Target, an OmpR/PhoB-type domain-containing protein from Enterobacterales: MKFSGVTVDLAARVIHRGEEEVHLTPIEFRLLAVLLNNAGKVLTQRQLLNQVWGPNAVEHSHYLRIYMGHLRQKLEQDPARPRHFITETGIGYRFML

Starting antibody Fv: VH: QVQLQESGPGLVKPSETLSLTCTVSGFITYRDLLHWVRQAPGKGLEWLGVIRLGKPPSYNTPFTSRLTISVDTSKNQFSLKLSSVTAADTAVYYCARVDGKGNKHWGQGTLVTVSS VL: EIVLTQSPDFQSVTPKEKVTITCRASQSVDKFLHWYQQKPDQSPKLLIKHASRLASGIPSRFSGSGSGTDFTLTINSLEAEDAATYYCQQVYSDPRTFGQGTKLEIK

Co-folded model of the target and the binder:
């Protein structure tokens, strides 16, 4: 998967921006993988929390917001104006190429 | 200390295949980006392609039909084959490695002359 | 394919002067641009990665700036050893491409 100078190898768990590897924590990587595997689709907060933190974590929506911020900081050109990690207000998030 | 070393014939006949090998000190891992770059005498740098373990190589557009880049982890080597060469393929050929931390190391380069 | 155009092609410079070399990309490459130094009969050496980050072991007189399409390499106080050819390279997308080079000589 490639977008805006970022290359993601989900199988090897290797992410590059240009020629430099970007380190993601295990939770950041799981969140990225869920988003990339559903590229173009809106995923609800409940879906994302369940798939990343498990079924007992669906009430921890503030964690999702924090980790989406981490992905934007690490992978977006301008984290304040994301092009790829999109908030769908009132619903959840979407990854766009 | 030398981390990459190109090897292969310095003279290749037109229409034949240019074949080079880059030996890497240490181990080639799935985190490494392995490049080939060339430079014709008196000219600029030209990127040929890149490979990672377990992924298909990416080639520069003019070379997609003639170029093969491959890795042999058992020998800590990666290789270049360029078929149907002409005098325009005469150049110094460099291998390069980018590790997971973004450090870029180059071989010393090897001149390949295409001449009858 | 992203074309990189360097300016100037050649520059003759007095030691201790400030030198500026530019690289213009045909489309945005974000910050994913490298600068290399190549001395005669040597392999290229990475100077600046991702527009502005100094590579390991490179003197602080070298700096880089820019993003998008316009990039600058600056040598703030030229030393005799800085006589070389300088290349920019975009690492935003494949095929990765180099600028045509800028040759820097000492007066």
């Amino acid at each position: 998967m490639k977008f805006s100078g970022v290359t993601v190898d989900l199988a090897a768990r290797v992410i590059h921006r240009g020629e430099e590897e970007v380190h993601l924590t295990p939770i950041e990587f799981r969140l990225l993988a869920v988003l990339l595997n559903n590229a173009g689709k809106v995923l609800t907060q409940r879906q994302l929390l369940n798939q990343v933190w498990g079924p007992n974590a669906v009430e921890h929506s503030h964690y999702l917001r924090i980790y989406m911020g981490h992905l934007r900081q690490k992978l977006e050109q301008d984290p304040a104006r994301p092009r790829h990690f999109i908030t769908e207000t009132g619903i959840g998030y979407r990854f766009m190429l | 200390q030398v981390q990459l070393q190109e090897s292969g014939p310095g003279l290749v006949k037109p229409s034949e295949t240019l074949s080079l090998t880059c030996t890497v000190s240490g181990f080639i891992t799935y985190r490494d980006l392995l490049h080939w770059v060339r430079q014709a005498p008196g000219k600029g740098l030209e990127w040929l392609g890149v490979i990672r373990l377990g992924k298909p190589p990416s080639y520069n557009t003019p070379f997609t039909s003639r170029l093969t880049i491959s890795v042999d982890t058992s020998k800590n080597q990666f290789s270049l084959k360029l078929s149907s060469v002409t005098a325009a393929d005469t150049a110094v050929y460099y291998c390069a490695r980018v590790d997971g931390k973004g450090n870029k190391h180059w071989g010393q380069g090897t001149l390949v002359t295409v001449s009858s | 394919e992203i074309v990189l155009t360097q300016s100037p092609d050649f520059q003759s410079v007095t030691p201790k002067e400030k030198v500026t070399i530019t690289c213009r990309a045909s489309q945005s490459v974000d910050k994913f641009l490298h600068w290399y130094q190549q001395k005669p009969d040597q392999s290229p050496k990475l100077l600046i990665k991702h527009a502005s980050r100094l590579a390991s072991g490179i003197p602080s007189r070298f700096s880089g700036s820019g993003s998008g399409t316009d990039f600058t390499l600056t040598i703030n106080s030229l030393e005799a050893e800085d006589a070389a050819t300088y290349y920019c390279q975009q690492v935003y997308s494949d095929p990765r491409t180099f600028g045509q080079g800028t040759k820097l000589e000492i007066k």

The site spans target strand residues Lys2, Asp9, Val14, His16 and Arg17, and loop residues Ser4, Gly5, Ala12, Gly18 through Glu21, Gln77 and Arg83. At the start, target Glu19 forms salt bridges with VH Lys104 and VL Arg96, accepts hydrogen bonds from VH His35 and VL His34, and lies against VH Leu33, VH Val98 and VL Val91. Target Glu20 pairs with VL Arg53, and target Glu21 with VH Arg31.

Binder residues carry the prefix VH or VL and are numbered sequentially along each chain. The incumbent is the best design so far, initially the starting Fv. All structures and binding outcomes here are computed predictions, and none comes from an assay.

## Variant 1: VL 32

For the variant with asparagine in place of VL Phe32, predicted binding strength stays about the same. The phenyl ring in CDR-L1 rests against target Gly5, Arg17 and Gly18, whereas the smaller amide reaches only Gly18. The ring therefore seems to bring little net benefit despite its wider coverage. The starting design remains the incumbent.

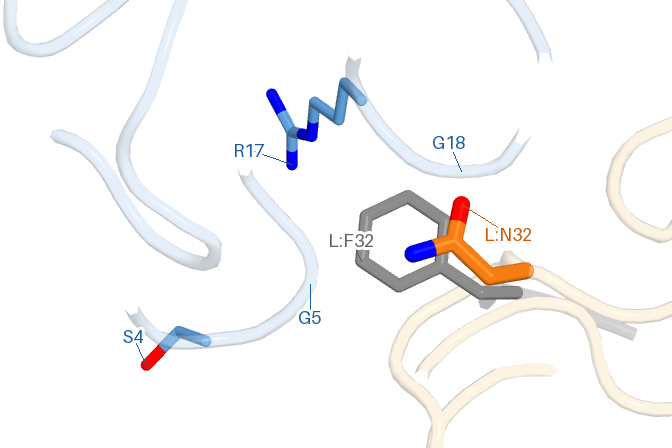
Asparagine (orange) in place of VL Phe32 (gray), with target Ser4, Gly5, Arg17 and Gly18 in blue. Only one of the repeated predictions is pictured each time, with dashes for its possible hydrogen bonds; a bond that most other predictions lack is treated as absent in the text.

## Variant 2: VH 31

Computed for tyrosine in place of VH Arg31: weaker binding to the target. This CDR-H1 position gives up its salt bridge with target Glu21. The tyrosine lies against target Val14 and Glu21 and gains a backbone hydrogen bond with target His16, but VH Tyr30 loses target Val14 and VH Arg52 loses its salt bridge with target Asp9. The new contacts apparently do not repay the lost charge pairing, and arginine stays.

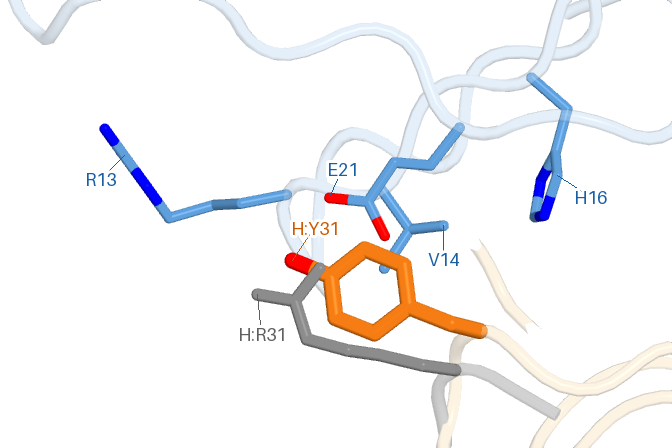
Tyrosine in place of VH Arg31, with target Arg13, Val14, His16 and Glu21.

## Variant 3: VL 91

Benchmarked against the incumbent, the variant with arginine in place of VL Val91 ranks far lower for predicted binding. The valine, in CDR-L3, sits against target Gly18 and Glu19. A cation beside that glutamate looks attractive, but the variant yields no reliable model of the complex. Crowding is a plausible cause, though there are no contacts to confirm it. Valine stays.

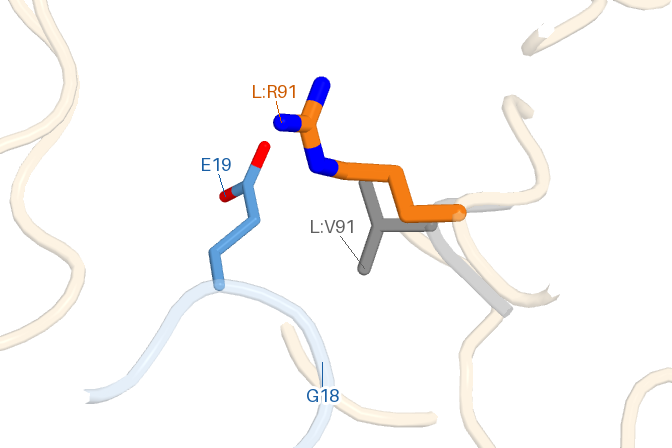
Arginine in place of VL Val91, with target Gly18 and Glu19.

## Variant 4: VL 91

With lysine in place of VL Val91, the Fv is predicted to bind far more weakly. Again, no trustworthy bound arrangement emerges. Lysine is slimmer than arginine but still long and charged, which suggests that the space beside target Gly18 and Glu19 suits a compact, neutral residue. The incumbent stands.

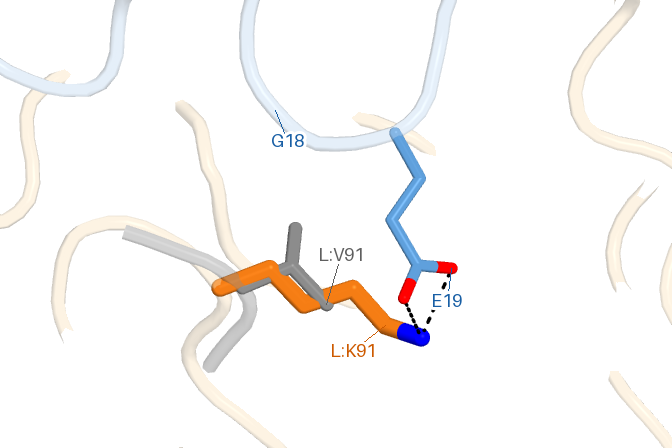
Lysine in place of VL Val91, with target Gly18 and Glu19.

## Variant 5: VH 98

With tyrosine in place of VH Val98, the binder is expected to hold the target far less avidly. This CDR-H3 valine also touches target Glu19. A large ring may not fit among the side chains gathered there, but the modelled complex is too uncertain to show what happens. The substitution is dropped.

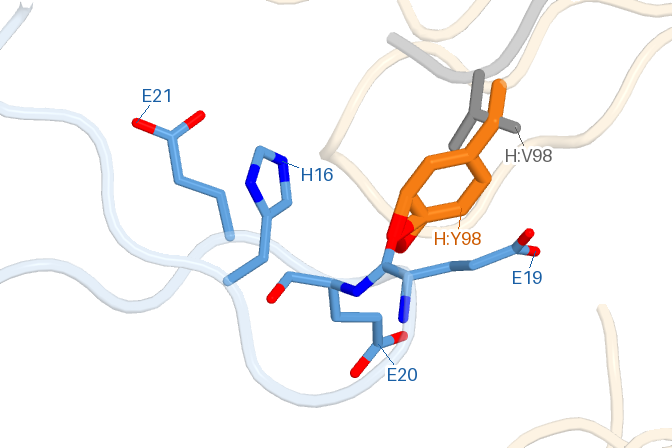
Tyrosine in place of VH Val98, with target His16, Glu19, Glu20 and Glu21.

## Variant 6: VL 92

For the variant with phenylalanine in place of VL Tyr92, computed binding strength persists at about the same level. Either ring lies against target Ser4 and Gly5, so the hydroxyl appears dispensable at this CDR-L3 position. The incumbent keeps tyrosine.

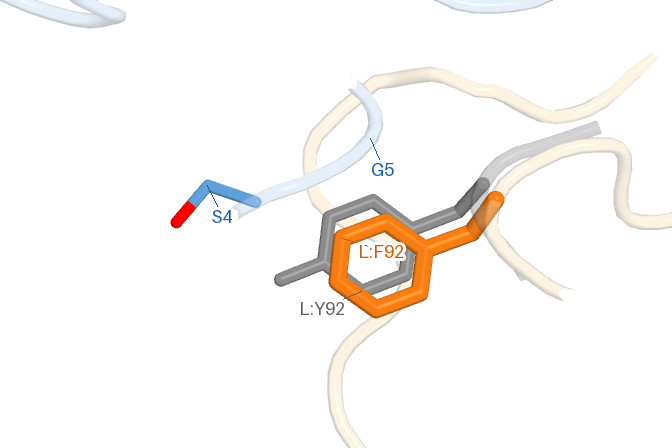
Phenylalanine in place of VL Tyr92, with target Ser4 and Gly5.

## Variant 7: VL 32

Computed for leucine in place of VL Phe32: tighter binding to the target. Leucine keeps the ring's contacts with target Gly5, Arg17 and Gly18, while VL His50 loses its hydrogen bond to the backbone of target Glu19. The contacts alone do not explain the gain. Leucine may fit more comfortably than a rigid ring while keeping the nonpolar coverage that asparagine lacks. This variant becomes the incumbent.

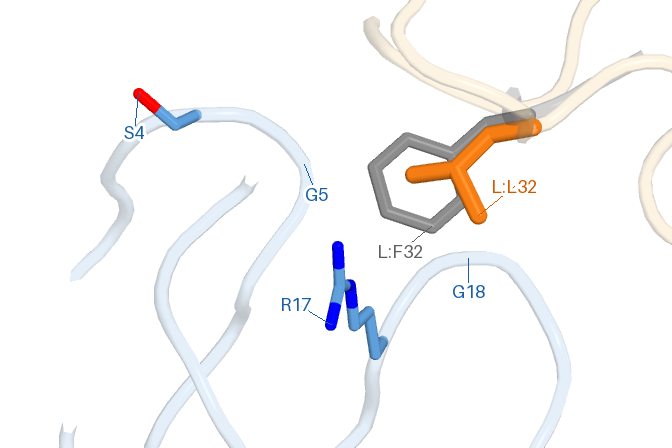
Leucine in place of VL Phe32, with target Ser4, Gly5, Arg17 and Gly18.

## Variant 8: VH 52, 98; VL 50, 91

This variant has tyrosine in place of VH Arg52, histidine in place of VH Val98, arginine in place of VL His50 and asparagine in place of VL Val91. Against the incumbent, it ranks far lower for predicted binding.

In the incumbent, VH Arg52 pairs with target Asp9, VL His50 touches target Glu20, and both valines border target Glu19. The variant cannot be placed reliably on the target. Its result fits the earlier sensitivity of the valines, but no single substitution can be blamed, and none is kept.

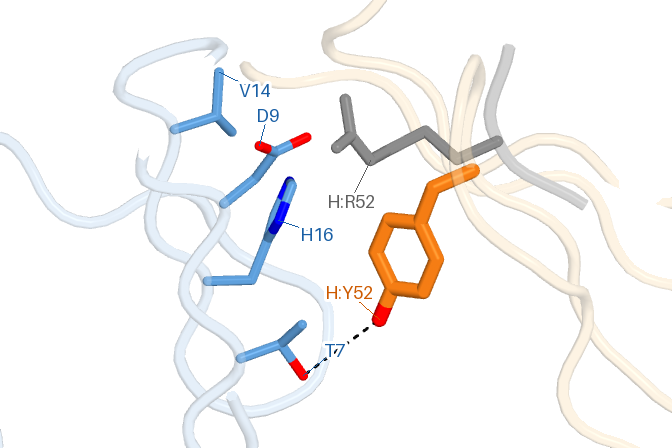
Tyrosine in place of VH Arg52, with target Thr7, Asp9, Val14 and His16.

## Variant 9: VH 99; VL 30, 31, 95

Arginine goes in place of VH Asp99, glutamate in place of VL Asp30, aspartate in place of VL Lys31 and glutamate in place of VL Pro95. Following these substitutions, the Fv is predicted to bind more strongly.

VL Glu30 keeps the aspartate's salt bridge with target Arg17 and its contact with target Gln77, and the longer side chain also pairs with target Arg83. VL Asp31 bridges to target Arg17, where lysine has no lasting contact. Neither VH Arg99 nor VL Glu95 engages the target steadily. Elsewhere, VH Lys101 meets target Glu20 and VL Asp94 settles against target Lys2, while VH Tyr30 loses target Ala12 and VL His34 loses its hydrogen bond to target Glu19.

Better charge matching between CDR-L1 and the target's arginines is a likely contributor, though it is not isolated. All four substitutions pass into the incumbent.

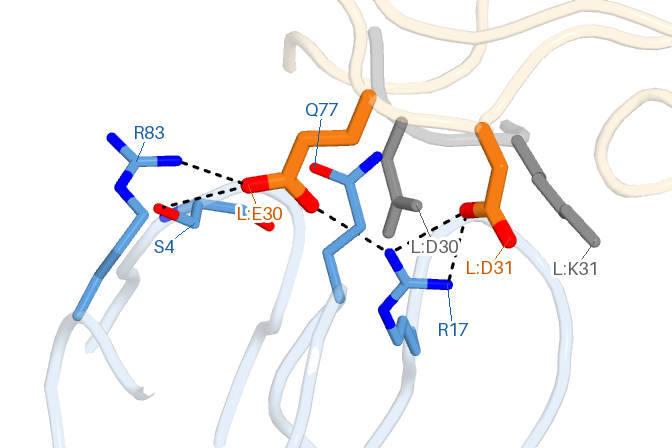
Glutamate in place of VL Asp30 and aspartate in place of VL Lys31, with target Ser4, Arg17, Gln77 and Arg83.

## Variant 10: VH 100; VL 50, 91, 96

With asparagine in place of VH Gly100, arginine in place of VL His50, alanine in place of VL Val91 and histidine in place of VL Arg96, the Fv is expected to bind less avidly.

VH Asn100 preserves the main-chain hydrogen bond with target Glu21, and VL Ala91 still touches target Gly18 and Glu19. VL His96 offers that Glu19 a hydrogen bond instead of a salt bridge. VL Arg50 pairs with target Glu20 but approaches the positive target Arg17, and VL Lys49 loses its own bridge to Glu20. Repulsion and poorer charge compensation could both contribute. The set is dropped.

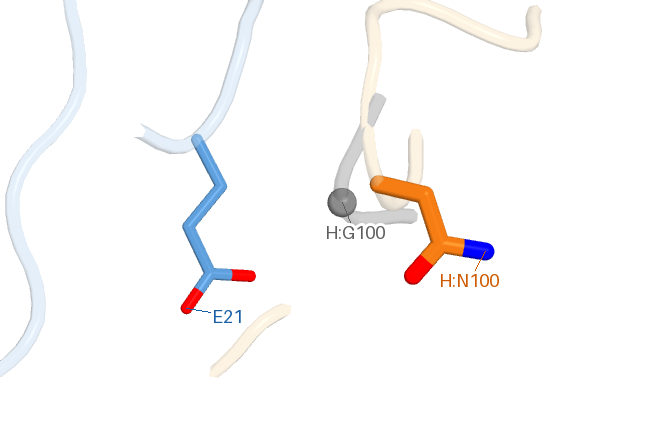
Asparagine in place of VH Gly100, with target Glu21.

## Variant 11: VH 55

For the variant with asparagine in place of VH Lys55, modelled binding strength is essentially unchanged. The CDR-H2 salt bridge with target Asp9 becomes a hydrogen bond. VH Tyr30 regains target Ala12, and VH Arg52 loses target Val14. A neutral donor seems sufficient here, perhaps because VH Arg52 still balances the aspartate's charge. Lysine stays.

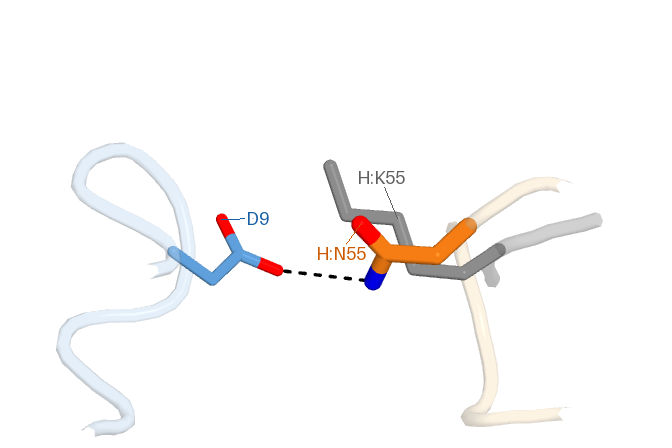
Asparagine in place of VH Lys55, with target Asp9.

## Variant 12: VL 94

Computed for serine in place of VL Asp94: tighter binding to the target. The aspartate forms a salt bridge with target Lys2, which serine only grazes, so the side-chain contacts do not account for the gain. Possibly the bridge does not repay the cost of stripping water from its charges, or serine eases repulsion with neighbouring VL Glu95. Serine joins the incumbent.

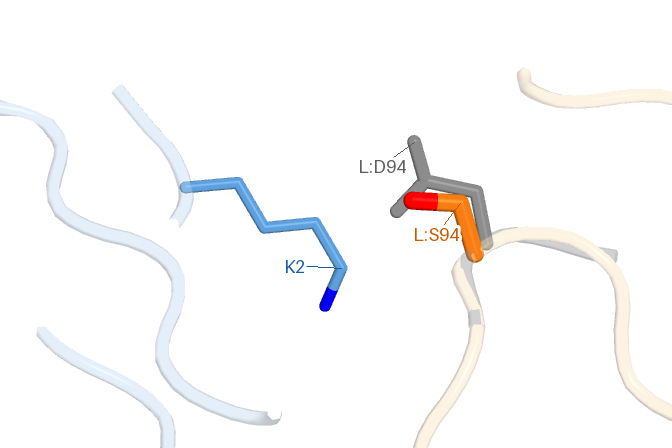
Serine in place of VL Asp94, with target Lys2.

## Variant 13: VL 91

Benchmarked against the updated incumbent, the variant with arginine in place of VL Val91 ranks far lower for predicted binding. This time the complex can be modelled. Arginine keeps the contacts with target Gly18 and Glu19 and adds a salt bridge to the latter, while VL Lys49 loses its bridge to target Glu20. Target Glu19 already has cationic partners, so another may cost more in crowding and repulsion than it returns. Valine stays.

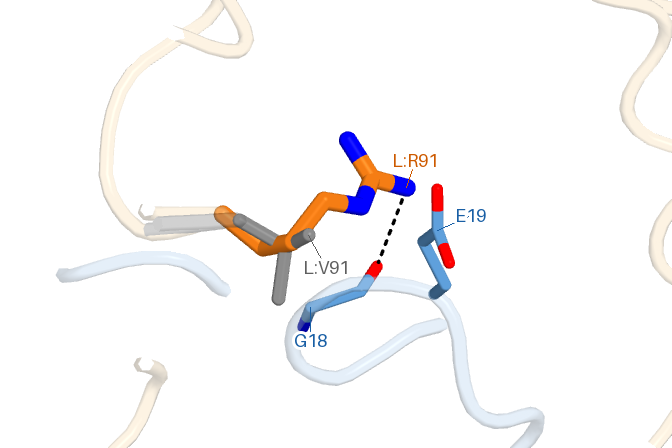
Arginine in place of VL Val91, with target Gly18 and Glu19.

## Variant 14: VH 55; VL 30, 31, 53

Arginine goes in place of VH Lys55, aspartate in place of VL Glu30, lysine in place of VL Asp31 and lysine in place of VL Arg53. Following these substitutions, the Fv is predicted to bind more weakly.

VH Arg55 and VL Lys53 maintain the salt bridges to target Asp9 and Glu20, respectively, and VL His34 gains contact with target Glu19. The CDR-L1 substitutions restore the starting residues: VL Asp30 holds target Arg17 but misses target Arg83, and VL Lys31 has no stable partner. This supports the value of the acidic pair, although the other substitutions may share in the loss. The incumbent stands.

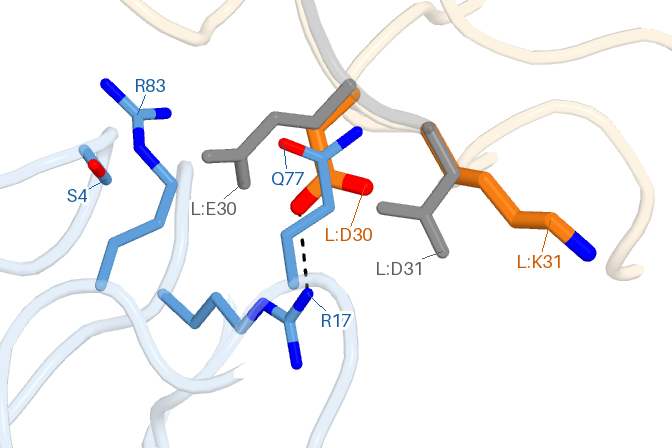
Aspartate in place of VL Glu30 and lysine in place of VL Asp31, with target Ser4, Arg17, Gln77 and Arg83.

## Variant 15: VH 98

With aspartate in place of VH Val98, the Fv is expected to bind far less avidly. The valine now only brushes target Glu19, but aspartate puts a like charge beside it. VH Leu33, VH Arg52 and VH Lys101 also lose close contact with target His16, Asp9 and Glu20, respectively. Repulsion is a likely cause, and together with the tyrosine result it suggests that this position needs to be both small and uncharged. Valine stays.

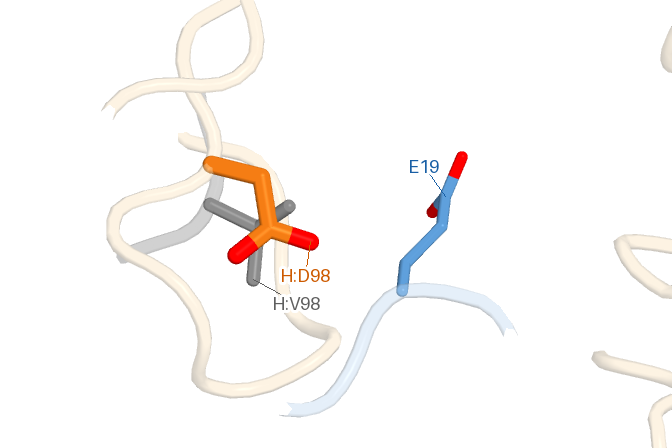
Aspartate in place of VH Val98, with target Glu19.

## Variant 16: VH 30, 31, 33, 100

This variant has tryptophan in place of VH Tyr30, tyrosine in place of VH Arg31, serine in place of VH Leu33 and lysine in place of VH Gly100. Its predicted binding strength shrinks sharply.

VH Trp30 keeps target Ala12 but loses target Val14. VH Tyr31 touches target Val14 and Glu21 without the former salt bridge, and VH Ser33 gives up target His16 and Glu19. VH Lys100 keeps the main-chain hydrogen bond with target Glu21 and also leans against it. VH Arg52 shifts from target Asp9 to His16, VH His35 loses its hydrogen bond to target Glu19, and VL Glu30 gains one to target Ser4.

VH Tyr31 is unfavorable alone, and the thinner support around target Glu19 may deepen the loss. The set is dropped.

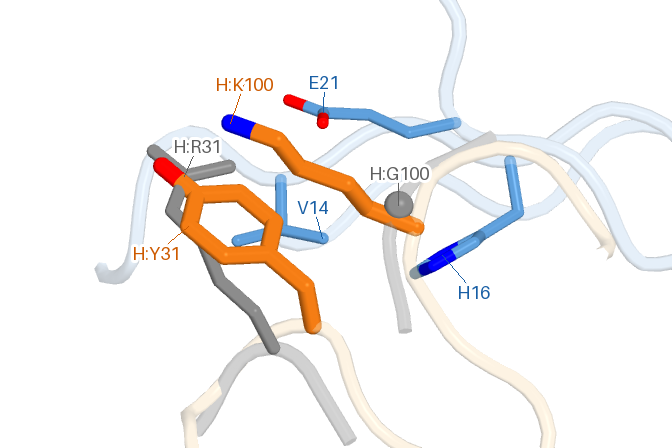
Lysine in place of VH Gly100 and tyrosine in place of VH Arg31, with target Val14, His16 and Glu21.

## Final design

The best design is variant 12, which carries VH Arg99 with VL Glu30, Asp31, Leu32, Ser94 and Glu95. Its predicted binding is far better than that of the starting Fv, and its interface is modelled with confidence.

Final sequence: VH: QVQLQESGPGLVKPSETLSLTCTVSGFITYRDLLHWVRQAPGKGLEWLGVIRLGKPPSYNTPFTSRLTISVDTSKNQFSLKLSSVTAADTAVYYCARVRGKGNKHWGQGTLVTVSS VL: EIVLTQSPDFQSVTPKEKVTITCRASQSVEDLLHWYQQKPDQSPKLLIKHASRLASGIPSRFSGSGSGTDFTLTINSLEAEDAATYYCQQVYSSERTFGQGTKLEIK

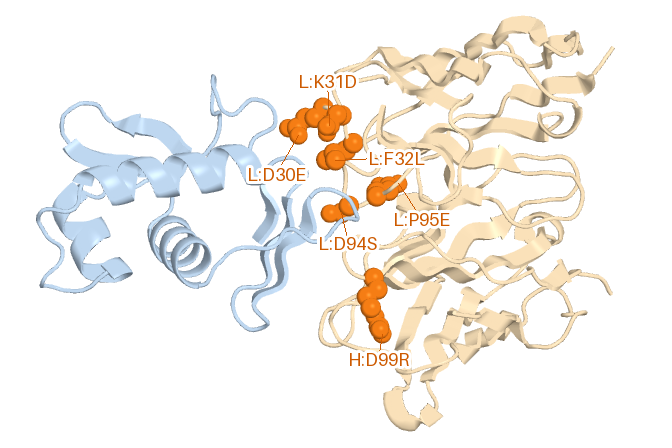
The final complex, with the target pale blue, the binder pale orange and side chains that differ from the start as orange spheres.

## What the target wants

The predictions favor positive partners for the target's acidic residues: VH Lys104 and VL Arg96 for Glu19, VL Lys49 and VL Arg53 for Glu20, VH Arg31 for Glu21, and VH Arg52 for Asp9. At VH 55, a neutral hydrogen-bond donor does about as well as lysine. Close around target Glu19, the favored arrangement keeps VH Leu33, VH His35 and compact, nonpolar side chains at VH 98 and VL 91.

Facing target Arg17 and Arg83, the better designs carry glutamate at VL 30 and aspartate at VL 31, though these are only tested alongside other substitutions. Over the target's Gly5 and Gly18 loops, the predictions favor leucine at VL 32 and accept tyrosine or phenylalanine at VL 92. At VL 94 they prefer serine to aspartate, at least beside VL Glu95.

They disfavor long cations at VL 91, a large ring or an acid at VH 98, and tyrosine at VH 31. A salt bridge alone is a poor guide to predicted binding here, since adding one at VL 91 accompanies a large loss and removing one at VL 94 accompanies a gain.